A phenylalanine on a strand of the target, with valine and isoleucine side chains nearby, offers a nonpolar surface beside a histidine-bearing loop. The target is a cupin type-2 domain-containing protein from Candidatus Jettenia, possibly a single domain of it, and the binder is a 92-residue minibinder.

Target sequence: MGKINVKEQIEFSKEKYVSKILFDSDKARVVLFCLEKGQEVPLHTVKPQVIMLVISGKGSFTVGDKIYKVKPDSVAICESMEAHGMKADEQMVVLASIVPRP

Starting binder: GLLRILRDRSDRLSPRENFEILRAAKREFRRQGLSNIAAYQAVARSLYAEVGAERMLRIMEALARYIRRSDTYDVEAAHLYYSLEAYYEEQQ

Modelled complex:
């Protein structure tokens, strides 16, 4: 698999955030999170490191015990088992890379 | 409780059914006032106590299969799996 145009993959739902697996292998998973205003991905932990990039919109990322305001091109890095979550202050699209996949 | 079902029947349940019971147990801990993260930790601890290491490992393997077969990234399932894994590894 070579290239993915993220804008072609964007999809929203009024009921909850949308999560789409764009790429999945033994070494990495790439997920697109699409949030309408006010939607959240609840605080959670996973063993892989998670790298989150804001493609569009604005909101906040929680990483560990800190909350960061984020905007396009914001990148957050969550370490193994570090709590993380996100909330959309306006319609927001986030590309998450989950590495290494266990 | 709900986790006793897994002690008795986890081998007869689908990966999805195993997940749904674990999620229901987490919801019960949330109703008791635990945070989302603390509730998953409580599920891991309670499951190990109820079913022991060998059965917990098989339940974790079923949950991994459920996660890998999904077209969407189920954050709750992932959180659950890694909470179980962390506790399991701690006990070894």
């Amino acid at each position: 698999m070579g290239k993915i145009n993220v804008k072609e993959q964007i999809e929203f739902s009024k009921e909850k955030y949308v999560s789409k697996i764009l790429f999945d292998s033994d070494k990495a998973r790439v997920v697109l999170f699409c949030l309408e205003k006010g939607q959240e991905v609840p605080l959670h932990t996973v063993k892989p490191q998670v790298i989150m990039l804001v493609i569009s919109g604005k909101g906040s990322f929680t990483v560990g015990d800190k909350i960061y305001k984020v905007k396009p091109d914001s990148v957050a890095i969550c370490e193994s088992m570090e709590a993380h979550g996100m909330k959309a202050d306006e319609q927001m699209v986030v590309l998450a890379s989950i590495v290494p996949r266990p | 409780g709900l986790l006793r079902i897994l002690r008795d029947r986890s081998d007869r349940l689908s990966p999805r059914e195993n997940f749904e019971i674990l999620r229901a147990a987490k919801r019960e801990f949330r109703r008791q006032g635990l945070s989302n993260i603390a509730a998953y930790q409580a599920v891991a601890r309670s499951l190990y106590a109820e079913v022991g290491a060998e059965r917990m490992l098989r339940i974790m393997e079923a949950l991994a299969r459920y996660i890998r077969r999904s077209d969407t990234y189920d954050v709750e399932a992932a959180h659950l799996y890694y909470s179980l894994e962390a506790y399991y590894e701690e006990q070894q």

All structures and outcomes here are computed, not measured, with each mutation's effect inferred from a predicted complex. Each trial mutates the best binder so far, called the template, and is compared with it. The starting binder has no reliably predicted placement on the target.

## Trial 1: positions 72 and 87

With threonine 72 mutated to histidine and tyrosine 87 to glutamate, the binder is predicted to bind more strongly. It now docks convincingly, with His72, in a binder loop, hydrogen bonding to the backbone of target Ser19. Glu87, in helix 5, makes no lasting contact. The new bond may help, but neither mutation is tested alone. Both enter the template.

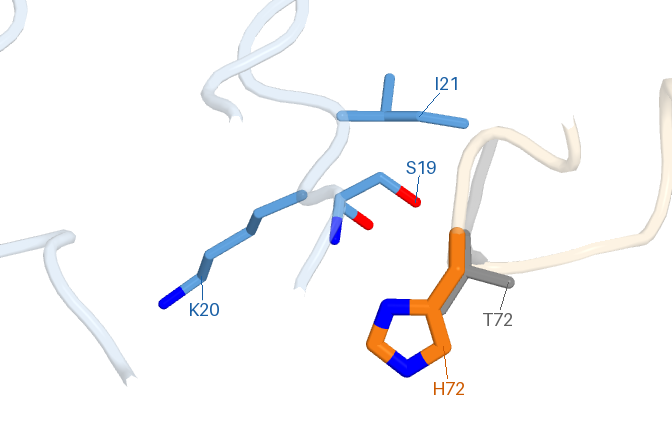
Threonine 72 to histidine near target Ser19, Lys20 and Ile21, with the old side chain gray, the new one orange and target residues blue. Each close-up shows one of several predicted models, with close polar atoms joined by dashes; the discussion ignores those that don't recur across predictions.

## Trial 2: positions 10 and 75

The binder bearing serine 10 to alanine and valine 75 to methionine is predicted to stick far worse than the template. No reliable docking remains. Ser10, in helix 1, has no steady contact to lose, but Val75, in helix 5, rests against target Phe33, Val41 and His44, where a longer side chain may not fit.

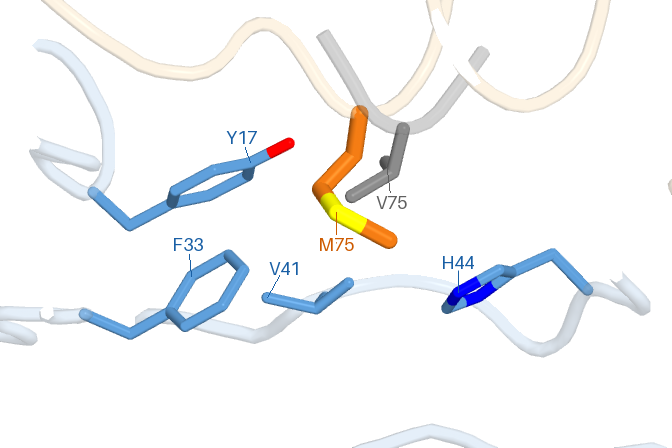
Valine 75 to methionine beside target Tyr17, Phe33, Val41 and His44.

## Trial 3: positions 71 and 73

Changing aspartate 71 to lysine and tyrosine 73 to threonine greatly weakens predicted binding. The binder's placement becomes uncertain. In the template's loop, Asp71 only grazes target Ile21, whereas Tyr73 lies against target Arg29, Val31, Phe33 and Ile98 and hydrogen bonds through its backbone to Ser19. Threonine is probably too small to cover this largely nonpolar patch.

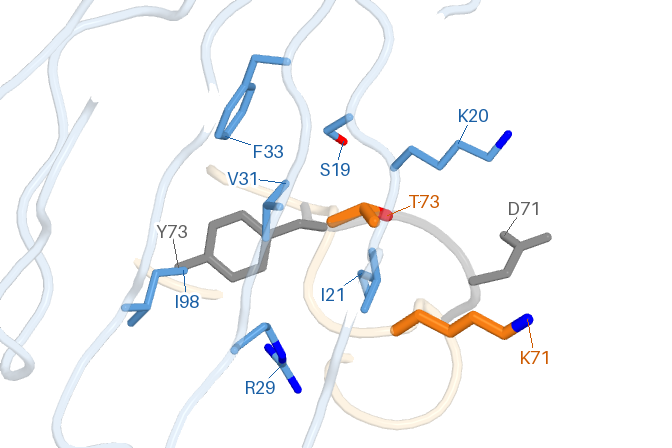
Tyrosine 73 to threonine and aspartate 71 to lysine, laid onto the template's pose near target Ser19, Ile21, Val31 and Phe33.

## Trial 4: positions 78 and 82

The variant with alanine 78 to leucine and tyrosine 82 to tryptophan is a far worse predicted binder than the template. It has no dependable pose. In helix 5, Ala78 brushes target Val46, and Tyr82 sits against target Val46, Lys47, Pro48 and Pro102. Enlarging both may crowd this surface.

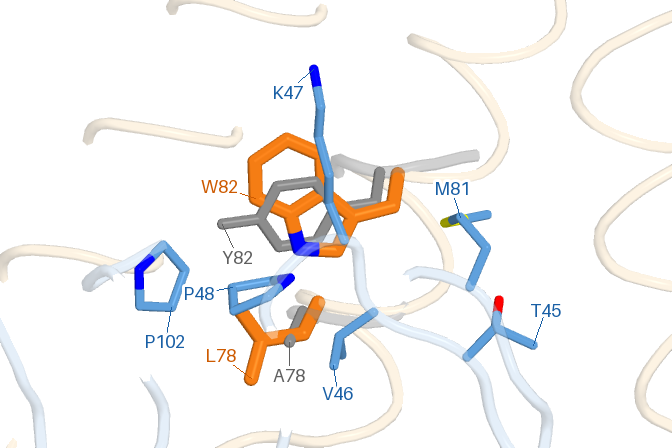
Tyrosine 82 to tryptophan and alanine 78 to leucine near target Val46, Lys47, Pro48 and Pro102.

## Trial 5: positions 37 and 73

If isoleucine 37 becomes methionine and tyrosine 73 becomes arginine, the binder is expected to bind far less strongly. Its docking is no longer reliable. Ile37, in helix 3, packs against target Leu43 in the template. Arginine at 73 would bring positive charge to nonpolar residues and target Arg29, a likely mismatch.

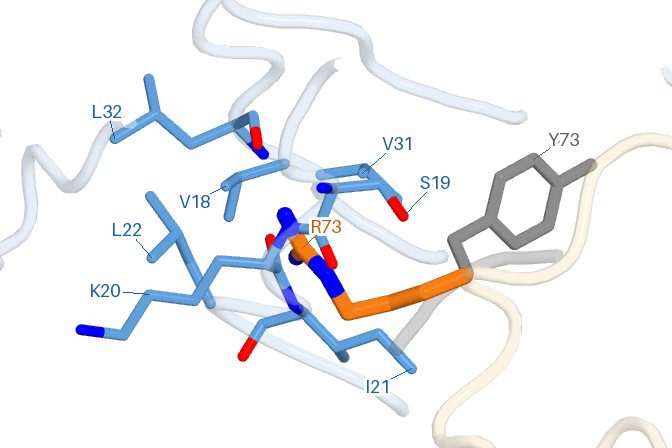
Tyrosine 73 to arginine, laid onto the template's pose near target Ser19, Ile21 and Val31.

## Trial 6: positions 73 and 82

A binder carrying tyrosine 73 to leucine and tyrosine 82 to phenylalanine is modelled as holding on far worse. No clear placement emerges. Leucine lacks the flat ring that covers target Val31 and Phe33, and phenylalanine lacks the hydroxyl. Nonpolar character alone appears insufficient at one or both positions.

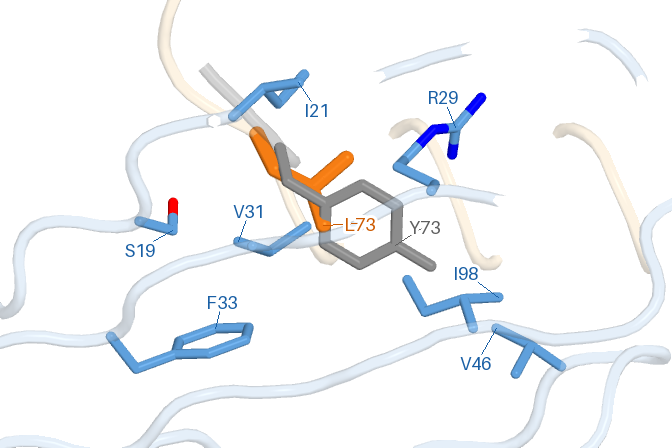
Tyrosine 73 to leucine near target Arg29, Val31, Phe33 and Ile98.

## Trial 7: position 83

Mutating serine 83 to threonine strengthens predicted binding. This helix 5 position goes from no steady contact to lightly touching target Thr45. Binder Tyr73 gains a backbone-to-backbone hydrogen bond with target Ser19 and Val75 reaches target Tyr17, while binder His79 loses its hydrogen bond to the Thr45 backbone. The added methyl group may reseat the helix. Thr83 joins the template.

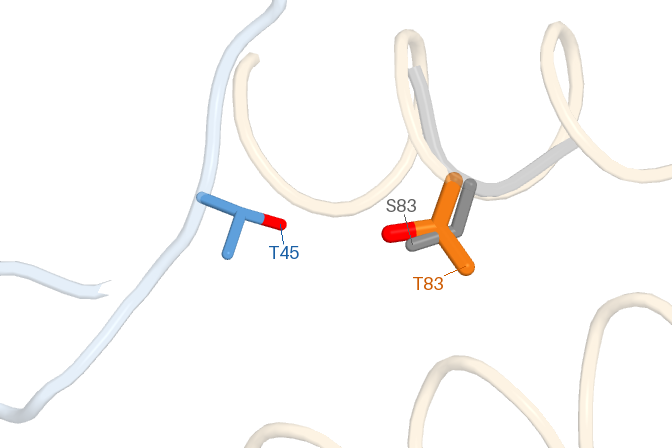
Serine 83 to threonine beside target Thr45.

## Trial 8: position 69

The arginine 69 to glutamate variant is predicted to be about as good a binder as the template. Neither side chain at this helix 4 position steadily contacts the target, which probably explains why reversing the charge matters little. The template keeps arginine.

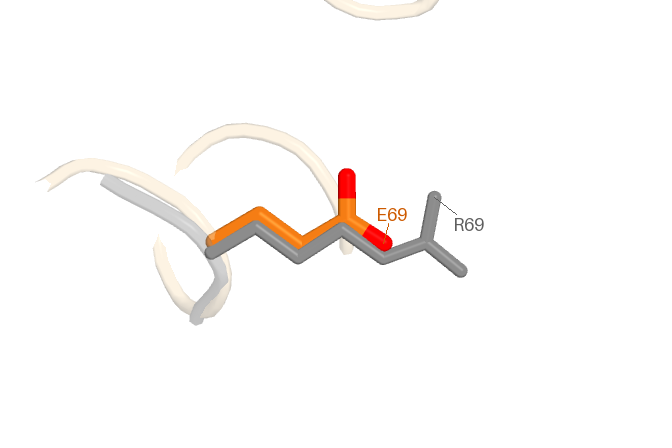
Arginine 69 to glutamate, with no target residue close enough to draw.

## Trial 9: position 72

If histidine 72 becomes serine, the binder is expected to bind less strongly. Both side chains only skim target Ser19 and Ile21. However, binder Tyr73 loses its backbone-to-backbone bond with Ser19, and binder Asp71 forms one with Ile21. Histidine may help by holding the loop in a more favorable alignment.

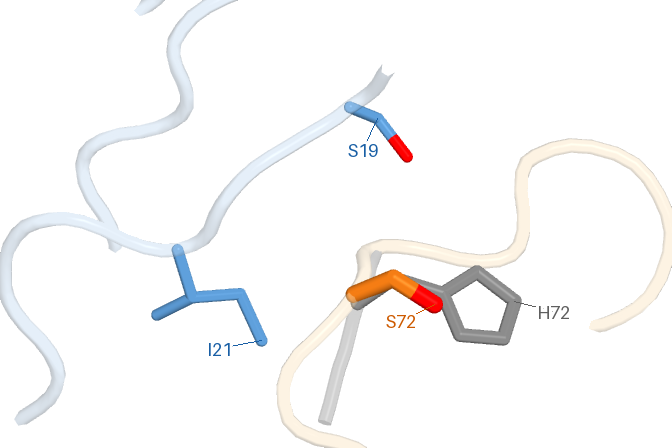
Histidine 72 to serine beside target Ser19 and Ile21.

## Trial 10: positions 73 and 85

The binder bearing tyrosine 73 to lysine and glutamate 85 to arginine is predicted to stick far worse. It fails to dock convincingly. The ring covering the target's strands is gone, and Glu85, in helix 5, gives up its salt bridge with target Lys47. Both new positive charges may be repelled, by target Arg29 and Lys47 respectively.

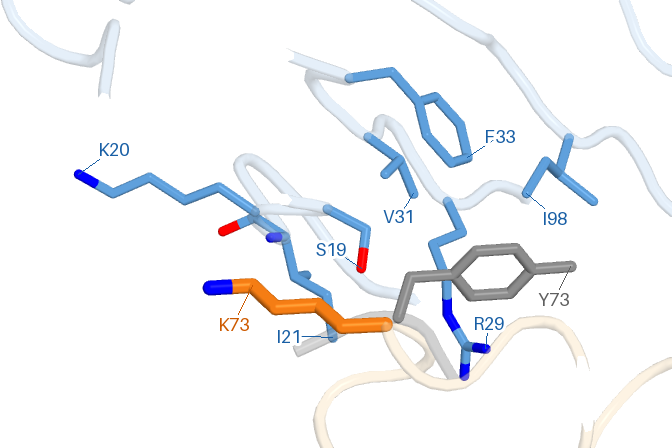
Tyrosine 73 to lysine, laid onto the template's pose near target Arg29, Val31, Phe33 and Ile98.

## Trial 11: positions 79 and 85

Replacing histidine 79 with tyrosine and glutamate 85 with phenylalanine sharply weakens computed binding. The pose becomes uncertain. His79, in helix 5, nestles against target His44 and Thr45, where a larger ring may not fit, and phenylalanine cannot pair with the charge of target Lys47.

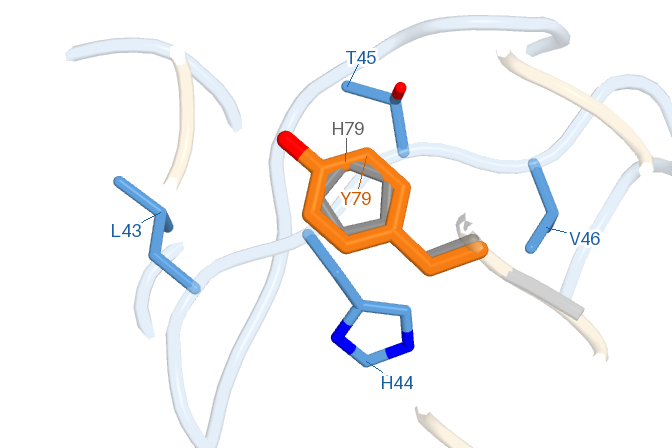
Histidine 79 to tyrosine beside target Leu43, His44, Thr45 and Val46.

## Trial 12: positions 36 and 79

The variant with asparagine 36 to lysine and histidine 79 to tryptophan is a far worse predicted binder. It has no trustworthy placement. Asn36, in helix 3, hydrogen bonds to the backbone of target Leu43, which the longer lysine may be unable to do. Tryptophan could also crowd target His44 and Thr45.

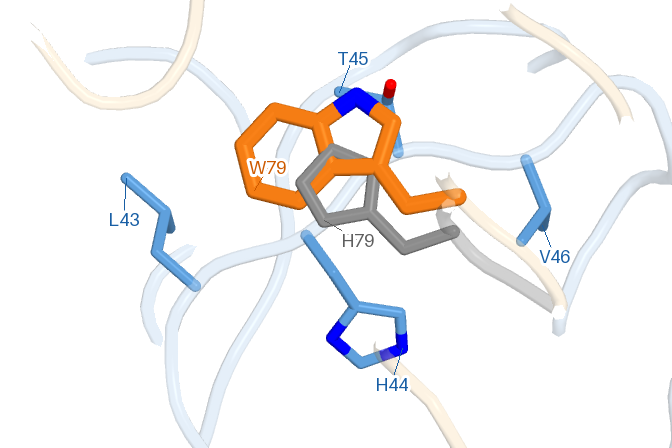
Histidine 79 to tryptophan beside target Leu43, His44, Thr45 and Val46.

## Trial 13: positions 82 and 85

With tyrosine 82 mutated to tryptophan and glutamate 85 to proline, the binder is predicted to bind less strongly. Trp82 keeps tyrosine's packing against target Val46, Lys47 and Pro48, so the larger ring can be accommodated. Pro85 loses the salt bridge to Lys47 and may distort helix 5.

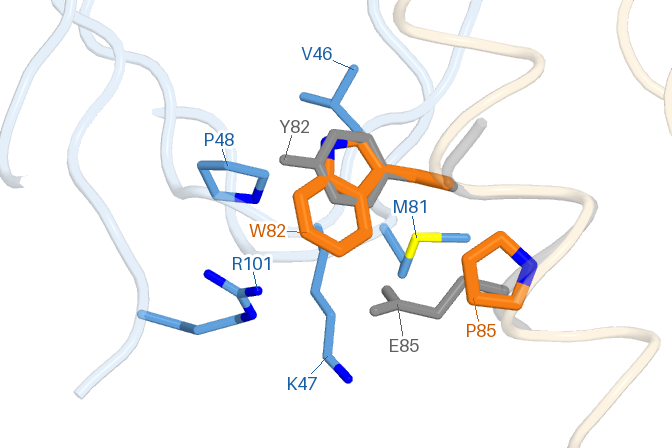
Tyrosine 82 to tryptophan and glutamate 85 to proline near target Val46, Lys47 and Pro48.

## Trial 14: positions 40 and 60

The binder bearing tyrosine 40 to alanine and methionine 60 to arginine is predicted to stick far better than the template. Neither position, in helices 3 and 4 respectively, steadily touches the target before or after, so contacts do not explain the gain. An effect on the binder's own fold is possible. Both mutations are carried forward.

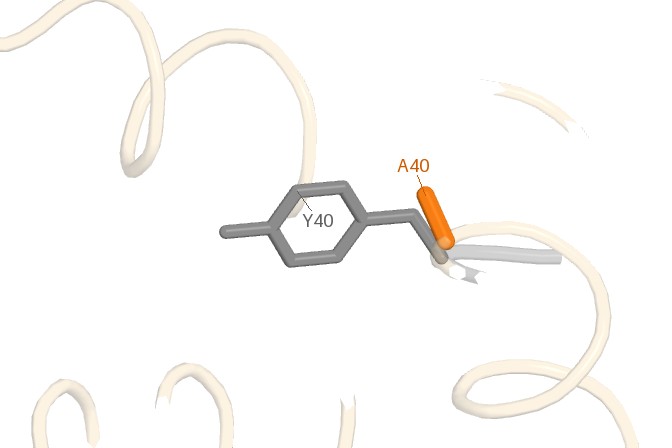
Tyrosine 40 to alanine, with no target residue close enough to draw.

## Trial 15: positions 82 and 85

Changing tyrosine 82 to methionine and glutamate 85 to aspartate greatly weakens predicted binding. Asp85 retains the salt bridge with target Lys47. Met82 still meets target Val46 and Lys47 and adds Thr45, but loses Pro48 and Pro102. Prolines pack well against aromatic rings, so that loss may matter, as may aspartate's shorter reach.

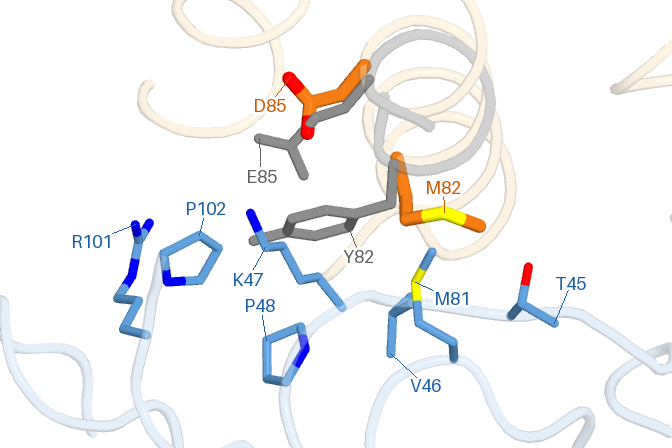
Tyrosine 82 to methionine and glutamate 85 to aspartate near target Val46, Lys47, Pro48 and Pro102.

## Trial 16: positions 37 and 82

The variant with isoleucine 37 to histidine and tyrosine 82 to tryptophan is a far worse computed binder. Trp82 preserves tyrosine's contacts. Ile37 rests against target Leu43, His44, Thr45 and Ala83, whereas the more polar His37 keeps only Thr45, making position 37 the likelier cause.

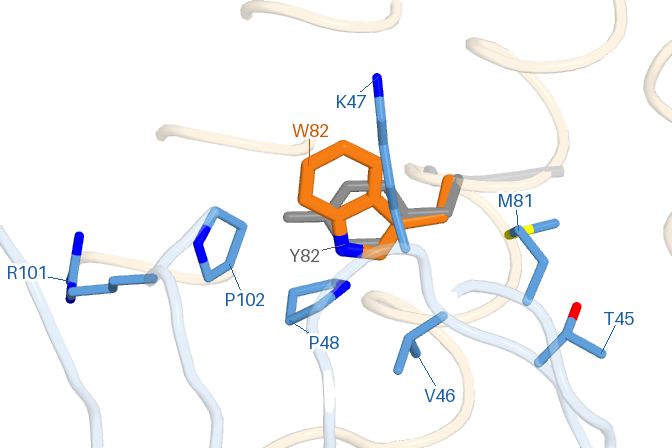
Tyrosine 82 to tryptophan near target Val46, Lys47, Pro48 and Pro102.

## Trial 17: positions 36 and 72

If asparagine 36 becomes proline and histidine 72 becomes threonine, the binder is expected to bind far less strongly. Proline cannot donate the hydrogen bond to the backbone of target Leu43 and merely grazes that residue. Thr72, like histidine, lightly touches target Ser19 and Ile21, though trial 9 suggests that losing histidine has its own cost.

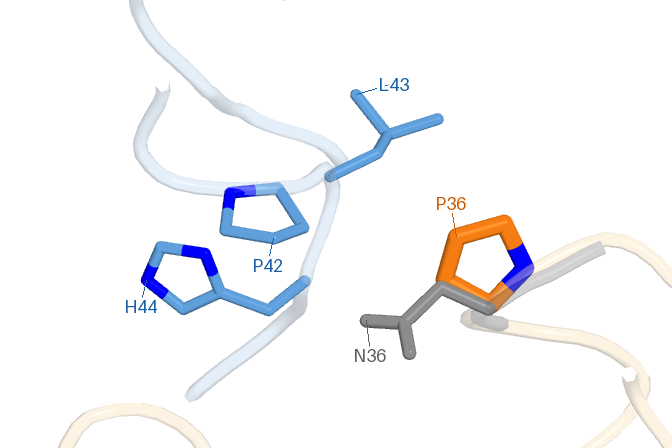
Asparagine 36 to proline beside target Pro42, Leu43 and His44.

## What the target wants

The best design comes from trial 14 and carries Ala40, Arg60, His72, Thr83 and Glu87. It has a confidently modelled interface and is predicted to bind far better than the starting binder.

Final binder: GLLRILRDRSDRLSPRENFEILRAAKREFRRQGLSNIAAAQAVARSLYAEVGAERMLRIREALARYIRRSDHYDVEAAHLYYTLEAEYEEQQ

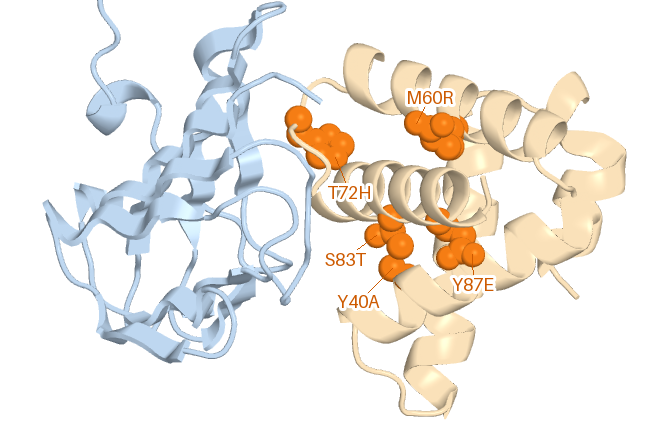
The whole final complex, with the target pale blue, the binder pale orange and side chains that differ from the start as orange spheres.

The predictions favor tyrosine at binder position 73, its ring covering target Arg29, Val31, Phe33 and Ile98 and its backbone bonded to Ser19. Beside it they favor histidine at 72 and a compact valine at 75, against target Tyr17, Phe33, Val41 and His44.

Along the target loop from Leu43 to Pro48, they favor a hydrogen bond donor at binder position 36, a branched nonpolar residue at 37, a modest ring at 79, tyrosine at 82, threonine at 83 and glutamate at 85 to pair with Lys47. Ala40 and Arg60 help as a pair without steady contact. Binder Arg68 remains near the like charge of target Arg101, and no trial tests it.

The predictions disfavor replacing the ring at 73, adding bulk at 75 or 79, placing histidine at 37, and putting proline at 36 or 85. Most of these changes come in pairs, so their individual costs are inferred.